# Side-chain changes in a minibinder against Killer protein

The target was the bacterial Killer protein: MILSFKHKGLEKFYKTGSTAGIIVAHSAKLKRILARLNSSKTAQDMNIPGWNLHPLSGNLVNHWSVKVNGNWRITFKLENGHAEIVDYQDYH

The starting minibinder was: SKKEEYMKMIEYYKNLFIESMKKRGASESDISKARSIFNSAIDIAKKGEKAEDKLDKIEYYADLGDGSIIDYFEYFVDELSKVSQ

Predicted structure:
Amino acid sequence: MILSFKHKGLEKFYKTGSTAGIIVAHSAKLKRILARLNSSKTAQDMNIPGWNLHPLSGNLVNHWSVKVNGNWRITFKLENGHAEIVDYQDYH
Amino acid sequence: SKKEEYMKMIEYYKNLFIESMKKRGASESDISKARSIFNSAIDIAKKGEKAEDKLDKIEYYADLGDGSIIDYFEYFVDELSKVSQ
Repeated sequence: MILSFKHKGLEKFYKTGSTAGIIVAHSAKLKRILARLNSSKTAQDMNIPGWNLHPLSGNLVNHWSVKVNGNWRITFKLENGHAEIVDYQDYH
Repeated sequence: SKKEEYMKMIEYYKNLFIESMKKRGASESDISKARSIFNSAIDIAKKGEKAEDKLDKIEYYADLGDGSIIDYFEYFVDELSKVSQ
């Protein structure tokens, strides 16, 4: 399950379908990513071709990144079968 | 060659997505537009360029077919771009 979001526009999109806080062109892929994340038990469940799953660096244990499109990423903490601190960022 | 292999995979996933659109009853107009955008993304990647704008446009059609197929198409388009630089 997804327990929490850092990005409020993404949270609103996930809960209501409103695209006001996201890039509209990303909406179909964001739906696929969030649906998969909601049912994921381990990071390997997010290892879909083209998503470029990788761990975040530093002291961010159990934090992962997947590619949305271009430089945009979804990041999340995945622990005990739940996703937390789900964020949506442009990585310049 | 890697380029030929990626082209084969790209065409396979393009056609697979188009078939998924047909199975879901997408209009011939939408299928024609999606096919044109797919082909444009391929042409850009064959030049070693990034097809990000075309890949964004393809996502508008994702829900008219099996959107998970687009993830594989995008992957191989990116790989083709890398080996064509």

All structures and outcomes described here were computed rather than measured, and real binding may differ.

## Candidate 1: D56V/A62L/E74K

In the binder's helix 3, Asp56 hydrogen-bonded to target Asn69, and Ala62 grazed target Ala28 and Arg32. In helix 4, Glu74 formed a salt bridge with target Lys29. The binder was changed by D56V/A62L/E74K, and what followed for predicted binding was severe impairment.

No reliable binding position emerged. A lost hydrogen bond, crowding at position 62 or repulsion between lysines could each have contributed. The starting design remained the incumbent, the best design so far.

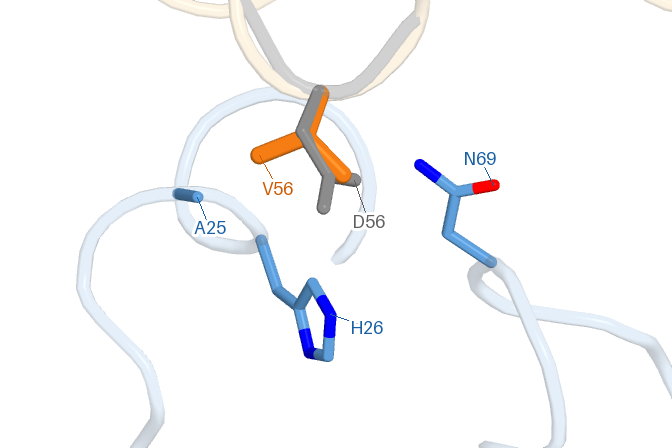
The D56V change near target Ala25, His26 and Asn69, with the old side chain gray, the new one orange and target residues blue. Here and below, any dashes link polar atoms that lie close in one sampled model; the text counts only contacts that most of the models share.

## Candidate 2: E59W

Binder Glu59, in helix 3, formed a salt bridge with target Arg32, and E59W replaced it with a large aromatic residue. This variant was predicted to bind far worse than the incumbent.

Its placement on the target was uncertain. Tryptophan has no negative charge to offer an arginine, so losing the salt bridge was a likely cause.

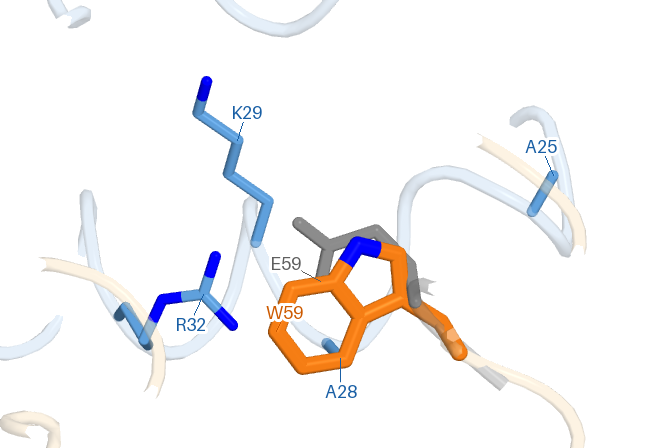
The E59W change with target Ala25, Ala28, Lys29 and Arg32.

## Candidate 3: E59I

E59I exchanged the same binder glutamate, the partner of target Arg32, for a compact, branched hydrophobic residue. The variant's affinity was estimated to be much lower than the incumbent's.

Again, no contacts could be assigned with confidence. Since isoleucine is much smaller than tryptophan, the missing carboxylate explained the two results more plausibly than bulk did.

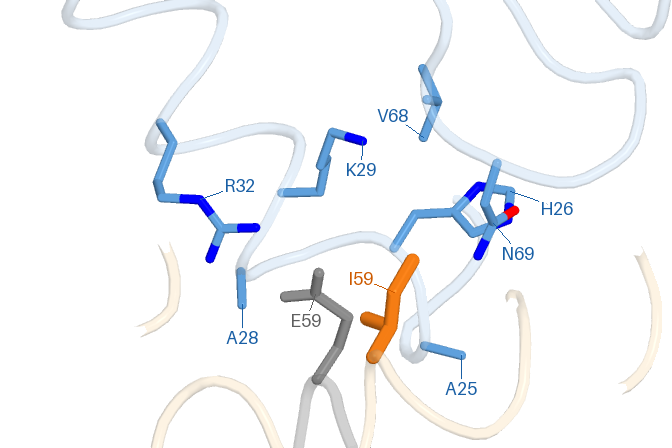
The E59I change among target residues including Ala28, Lys29 and Arg32.

## Candidate 4: E52A

Binder Glu52, in helix 3, formed a salt bridge with target Lys67 and rested against target Gly70, hydrogen-bonding to its backbone. The change under evaluation was E52A, and the result was modelled as binding about as tightly as the incumbent, which was retained.

Ala52 gave up those contacts and made a backbone hydrogen bond to target Asn69. Either the new bond compensated, or the glutamate had contributed little despite looking well connected.

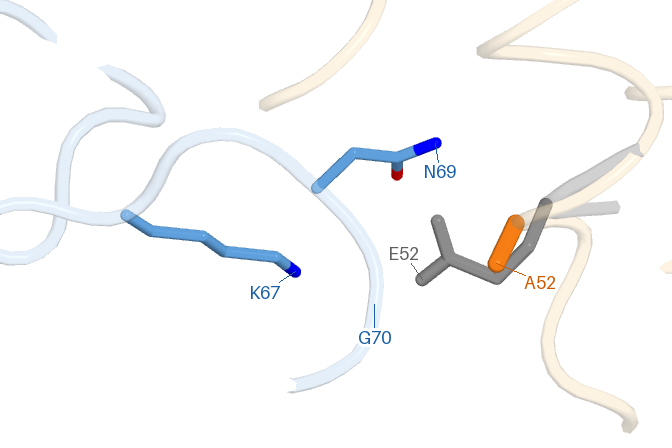
The E52A change beside target Lys67, Asn69 and Gly70.

## Candidate 5: E59K

E59K reversed the charge of the binder's helix 3 glutamate that paired with target Arg32. Summed up briefly, the prediction was far worse.

The candidate found no dependable position on the target. Lysine is long and polar, like glutamate, but would be expected to repel arginine, which strengthened the case for an acid here.

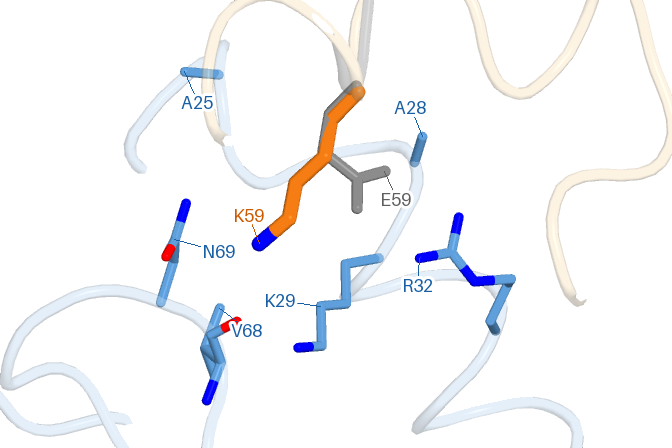
The E59K change with nearby target residues, including Ala25, Lys29 and Arg32.

## Candidate 6: D71N

Binder Asp71, in helix 4, also formed a salt bridge with target Arg32, and it both hydrogen-bonded to and lay against target Trp51. With D71N, predicted binding deteriorated sharply relative to the incumbent.

The complex was too uncertain to show new contacts. Asparagine keeps nearly the shape of aspartate and can still form hydrogen bonds, so this comparison pointed to charge. Target Arg32 apparently needed both of its acidic partners.

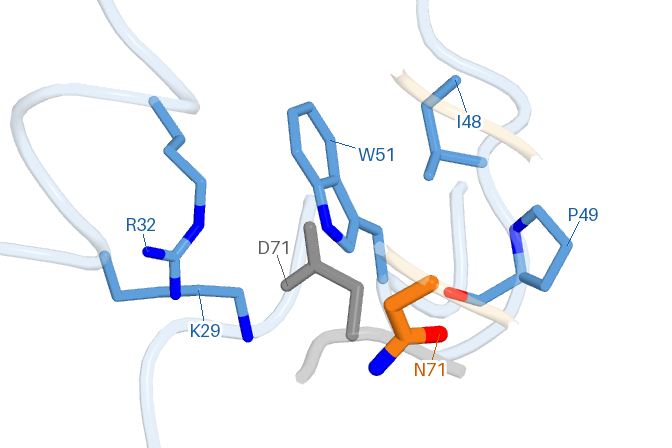
The D71N change near target Lys29, Arg32, Ile48, Pro49 and Trp51.

## Candidate 7: A62M

Binder Ala62, in helix 3, made only glancing contact with target Ala28 and Arg32. A62M lengthened this side chain, and the computed consequence was a large loss of binding.

No convincing bound arrangement appeared. Methionine may have crowded target Arg32 and its salt bridges, as leucine might have in the first candidate. A light contact did not necessarily mean there was room to fill.

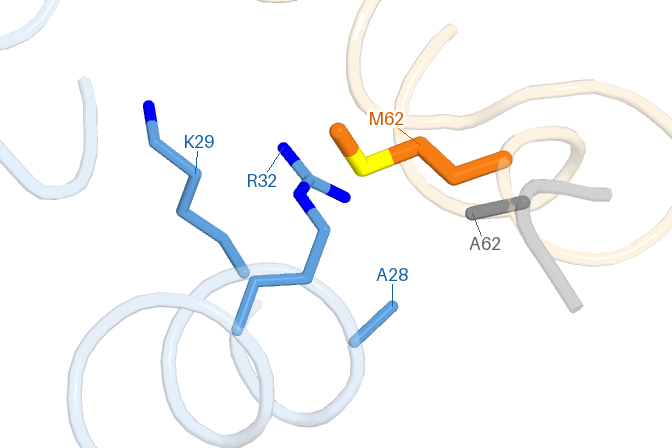
The A62M change beside target Ala28, Lys29 and Arg32.

## Candidate 8: G48L/Y60D/E74T

Binder Gly48 lay in a loop without lasting target contact, Tyr60 in helix 3 leaned on target Ala25, and Glu74 in helix 4 paired with target Lys29. For the G48L/Y60D/E74T variant, the interface was predicted to hold far less well than the incumbent's.

Its binding geometry was unresolved. The changes removed an aromatic contact and a salt bridge, and may also have strained the loop, but their effects could not be separated.

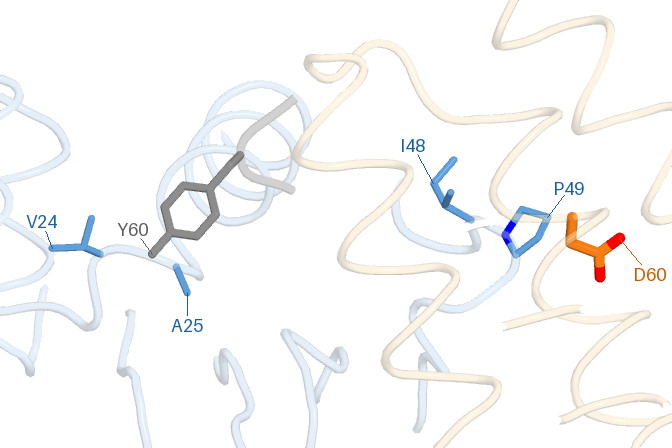
The Y60D change with target Val24, Ala25, Ile48 and Pro49.

## Candidate 9: E52Y/D71M/Y72G

Binder Glu52 in helix 3 contacted target Lys67 and Gly70. In helix 4, Asp71 engaged target Arg32 and Trp51, while Tyr72 rested on target Pro49. The affinity of E52Y/D71M/Y72G was estimated to be far below the incumbent's.

No trustworthy interface was obtained. Given D71N, losing the charge at position 71 may have been enough, although glycine could also have loosened helix 4, and the effect of Tyr52 was unknown.

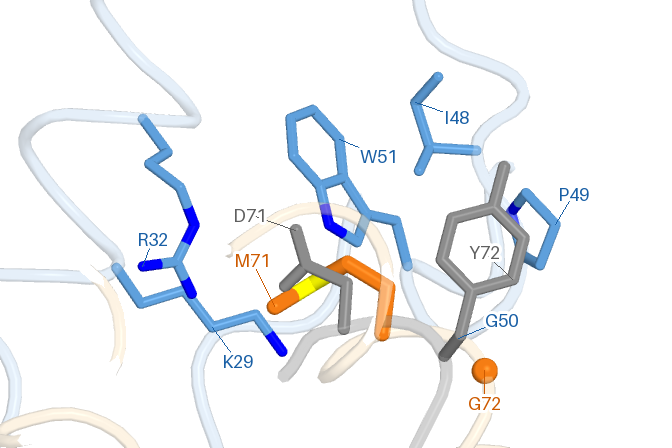
The D71M and Y72G changes with target residues including Arg32, Pro49 and Trp51.

## Candidate 10: D63E

Binder Asp63, in helix 3, formed a salt bridge with target Lys31. D63E kept the charge and added one methylene group, and the resulting design was predicted to bind more tightly than the incumbent.

Glu63 preserved the salt bridge, and binder Asp71 gained a packing contact with target Ile48. The longer side chain may have reached the lysine more comfortably, letting the binder settle against the target. D63E was carried forward in the new incumbent.

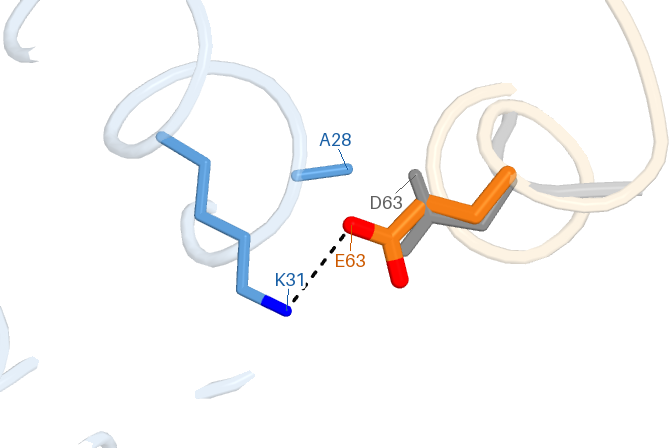
The D63E change beside target Ala28 and Lys31.

## Candidate 11: D56L/G67D/Y75K

In this incumbent, Asp56 of helix 3 touched target Ala25 and hydrogen-bonded to target Asn69. In the binder's helix 4, Gly67 brushed target Arg32, and Tyr75 covered target Pro49 and Gly50. The computed verdict on D56L/G67D/Y75K was, in short, much worse.

The binder could not be placed reliably. Lost hydrogen bonding, lost aromatic packing and crowding at position 67 were all possible causes. Another acid near target Arg32 did not rescue the combination.

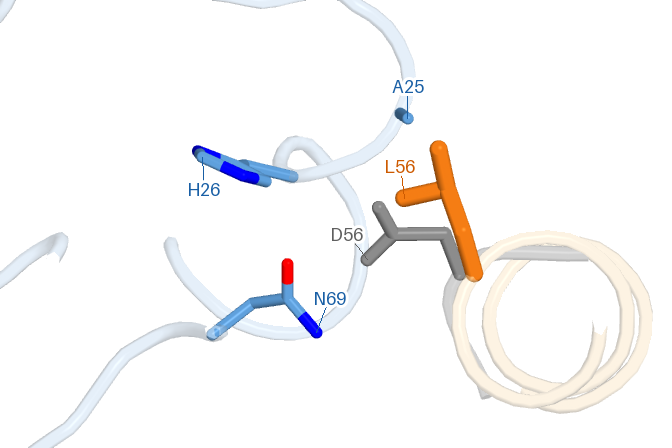
The D56L change near target Ala25, His26 and Asn69.

## Candidate 12: E59W

E59W was tried again, now alongside Glu63, with the binder's Glu59 in helix 3 still bridging to target Arg32 beforehand. Relative to the incumbent, modelled binding fell steeply.

As before, no well-defined complex resulted. The change one helical turn away apparently could not make up for removing this salt bridge.

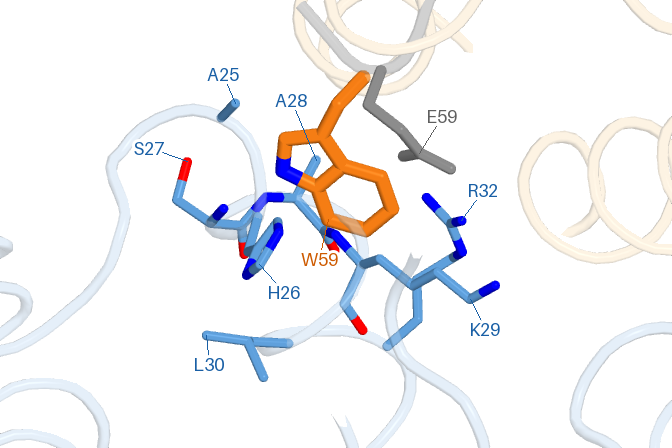
The E59W change along target residues Ala25 through Leu30, and Arg32.

## Candidate 13: D71S

Binder Asp71 in helix 4 paired with target Arg32, hydrogen-bonded to target Trp51, and nestled against target Ile48 and Trp51. The binder was changed by D71S, and a major impairment of binding was predicted.

Where the serine would sit remained unclear. Its hydroxyl can form hydrogen bonds, but the side chain is short and neutral. Together with D71N, this suggested that polarity alone could not replace the carboxylate.

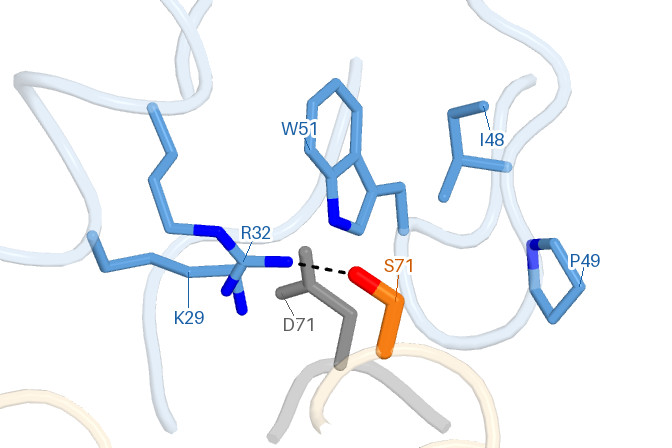
The D71S change with target Lys29, Arg32, Ile48, Pro49 and Trp51.

## Candidate 14: E52D

E52D shortened the binder's helix 3 glutamate that bridged to target Lys67 and both touched and hydrogen-bonded to target Gly70. This variant was expected to bind better than the incumbent.

Asp52 lost the salt bridge and that hydrogen bond, but stayed against target Gly70 and made a backbone hydrogen bond to target Asn69. Alanine had made the same bond without the packing and brought no gain, so having both may have mattered. E52D joined D63E in the incumbent.

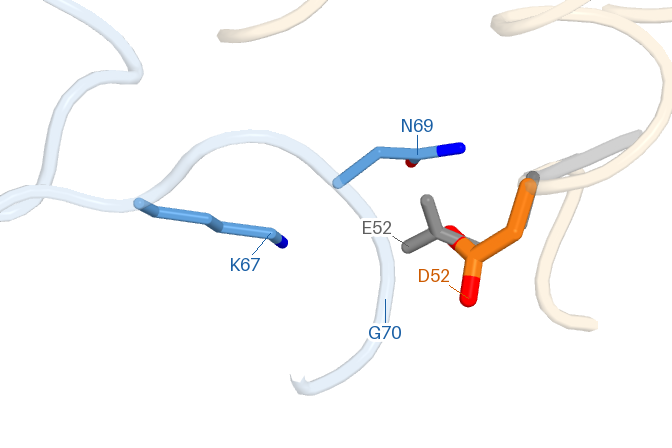
The E52D change beside target Lys67, Asn69 and Gly70.

## Candidate 15: I10L/Y72Q/S81F

Binder Ile10 in helix 1 and Ser81 in helix 4 had no persistent target contacts, whereas Tyr72 in helix 4 lay on target Pro49. When I10L/Y72Q/S81F was evaluated, it was modelled as a tighter binder than the incumbent.

Gln72 still lay on the proline, and neither Leu10 nor Phe81 engaged the target consistently. The contacts did not explain the gain, and no single change could be credited. All three were carried forward.

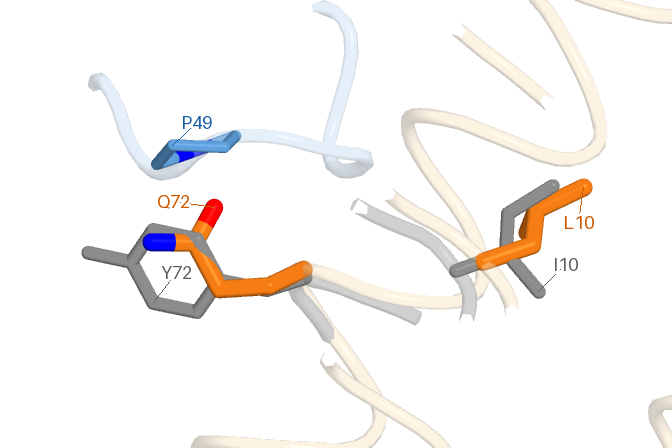
The Y72Q and I10L changes, shown with target Pro49.

## Candidate 16: E59K/E63D/Y75L

In the binder's helix 3, Glu59 and Glu63 paired with target Arg32 and Lys31, respectively, while Tyr75 in helix 4 covered target Pro49 and Gly50. Put simply, E59K/E63D/Y75L was predicted to be far worse than the incumbent.

No credible binding mode emerged. E59K had been very damaging alone, and E63D undid an earlier gain, so the result said little about leucine at position 75.

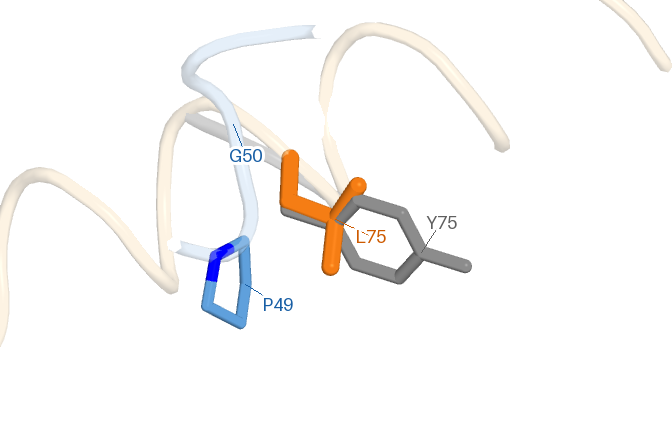
The Y75L change beside target Pro49 and Gly50.

## Candidate 17: D56F

Binder Asp56, in helix 3, sat against target Ala25 and hydrogen-bonded to target Asn69. With D56F, predicted binding deteriorated greatly relative to the incumbent.

The new contacts could not be established. Phenylalanine cannot make aspartate's side-chain hydrogen bond and may also have been too large. The earlier valine and leucine variants were consistent with a need for polarity here, though both carried other changes.

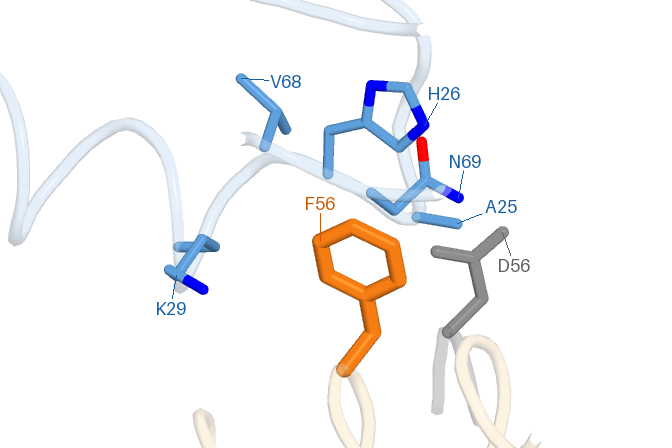
The D56F change among target Ala25, His26, Lys29, Val68 and Asn69.

## The final design: I10L/E52D/D63E/Y72Q/S81F

Candidate 15 was the best overall, with a confidently modelled interface and far better predicted binding than the starting design.

Its sequence was: SKKEEYMKMLEYYKNLFIESMKKRGASESDISKARSIFNSAIDIAKKGEKADDKLDKIEYYAELGDGSIIDQFEYFVDELFKVSQ

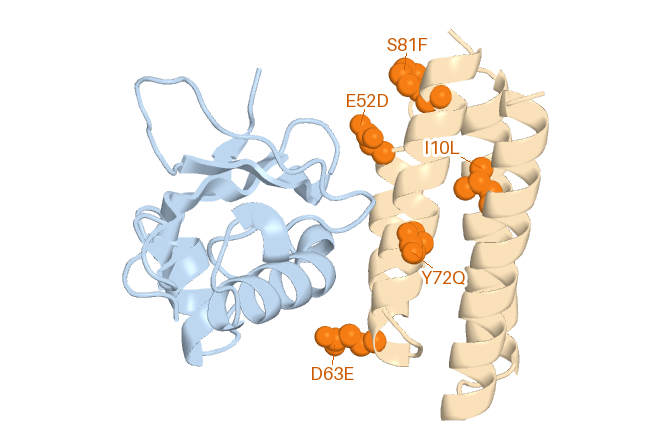
The whole final complex, with the target pale blue, the binder pale orange and side chains that differ from the start as orange spheres.

## What the predictions favored

The predictions favored an acidic binder surface facing the target's positively charged helix. The clearest requirements were binder Glu59 and Asp71, both paired with target Arg32, with Asp71 also engaging target Trp51. Binder Asp56 supplied a small polar partner for target Asn69.

Side-chain length mattered too. Glutamate was preferred over aspartate at binder position 63, opposite target Lys31, whereas the shorter acid was preferred at position 52, beside the target's Asn69 and Gly70 loop.

The best design kept Tyr60 against target Ala25, Tyr75 against target Pro49 and Gly50, and Glu74 and Asp78 paired with target Lys29 and Lys67, although none was tested alone. Binder position 72 did not appear to need an aromatic ring.

The predictions argued against neutral or positive residues at binder position 59, removal of the charge at 71, hydrophobic replacements at 56, and added bulk at 62.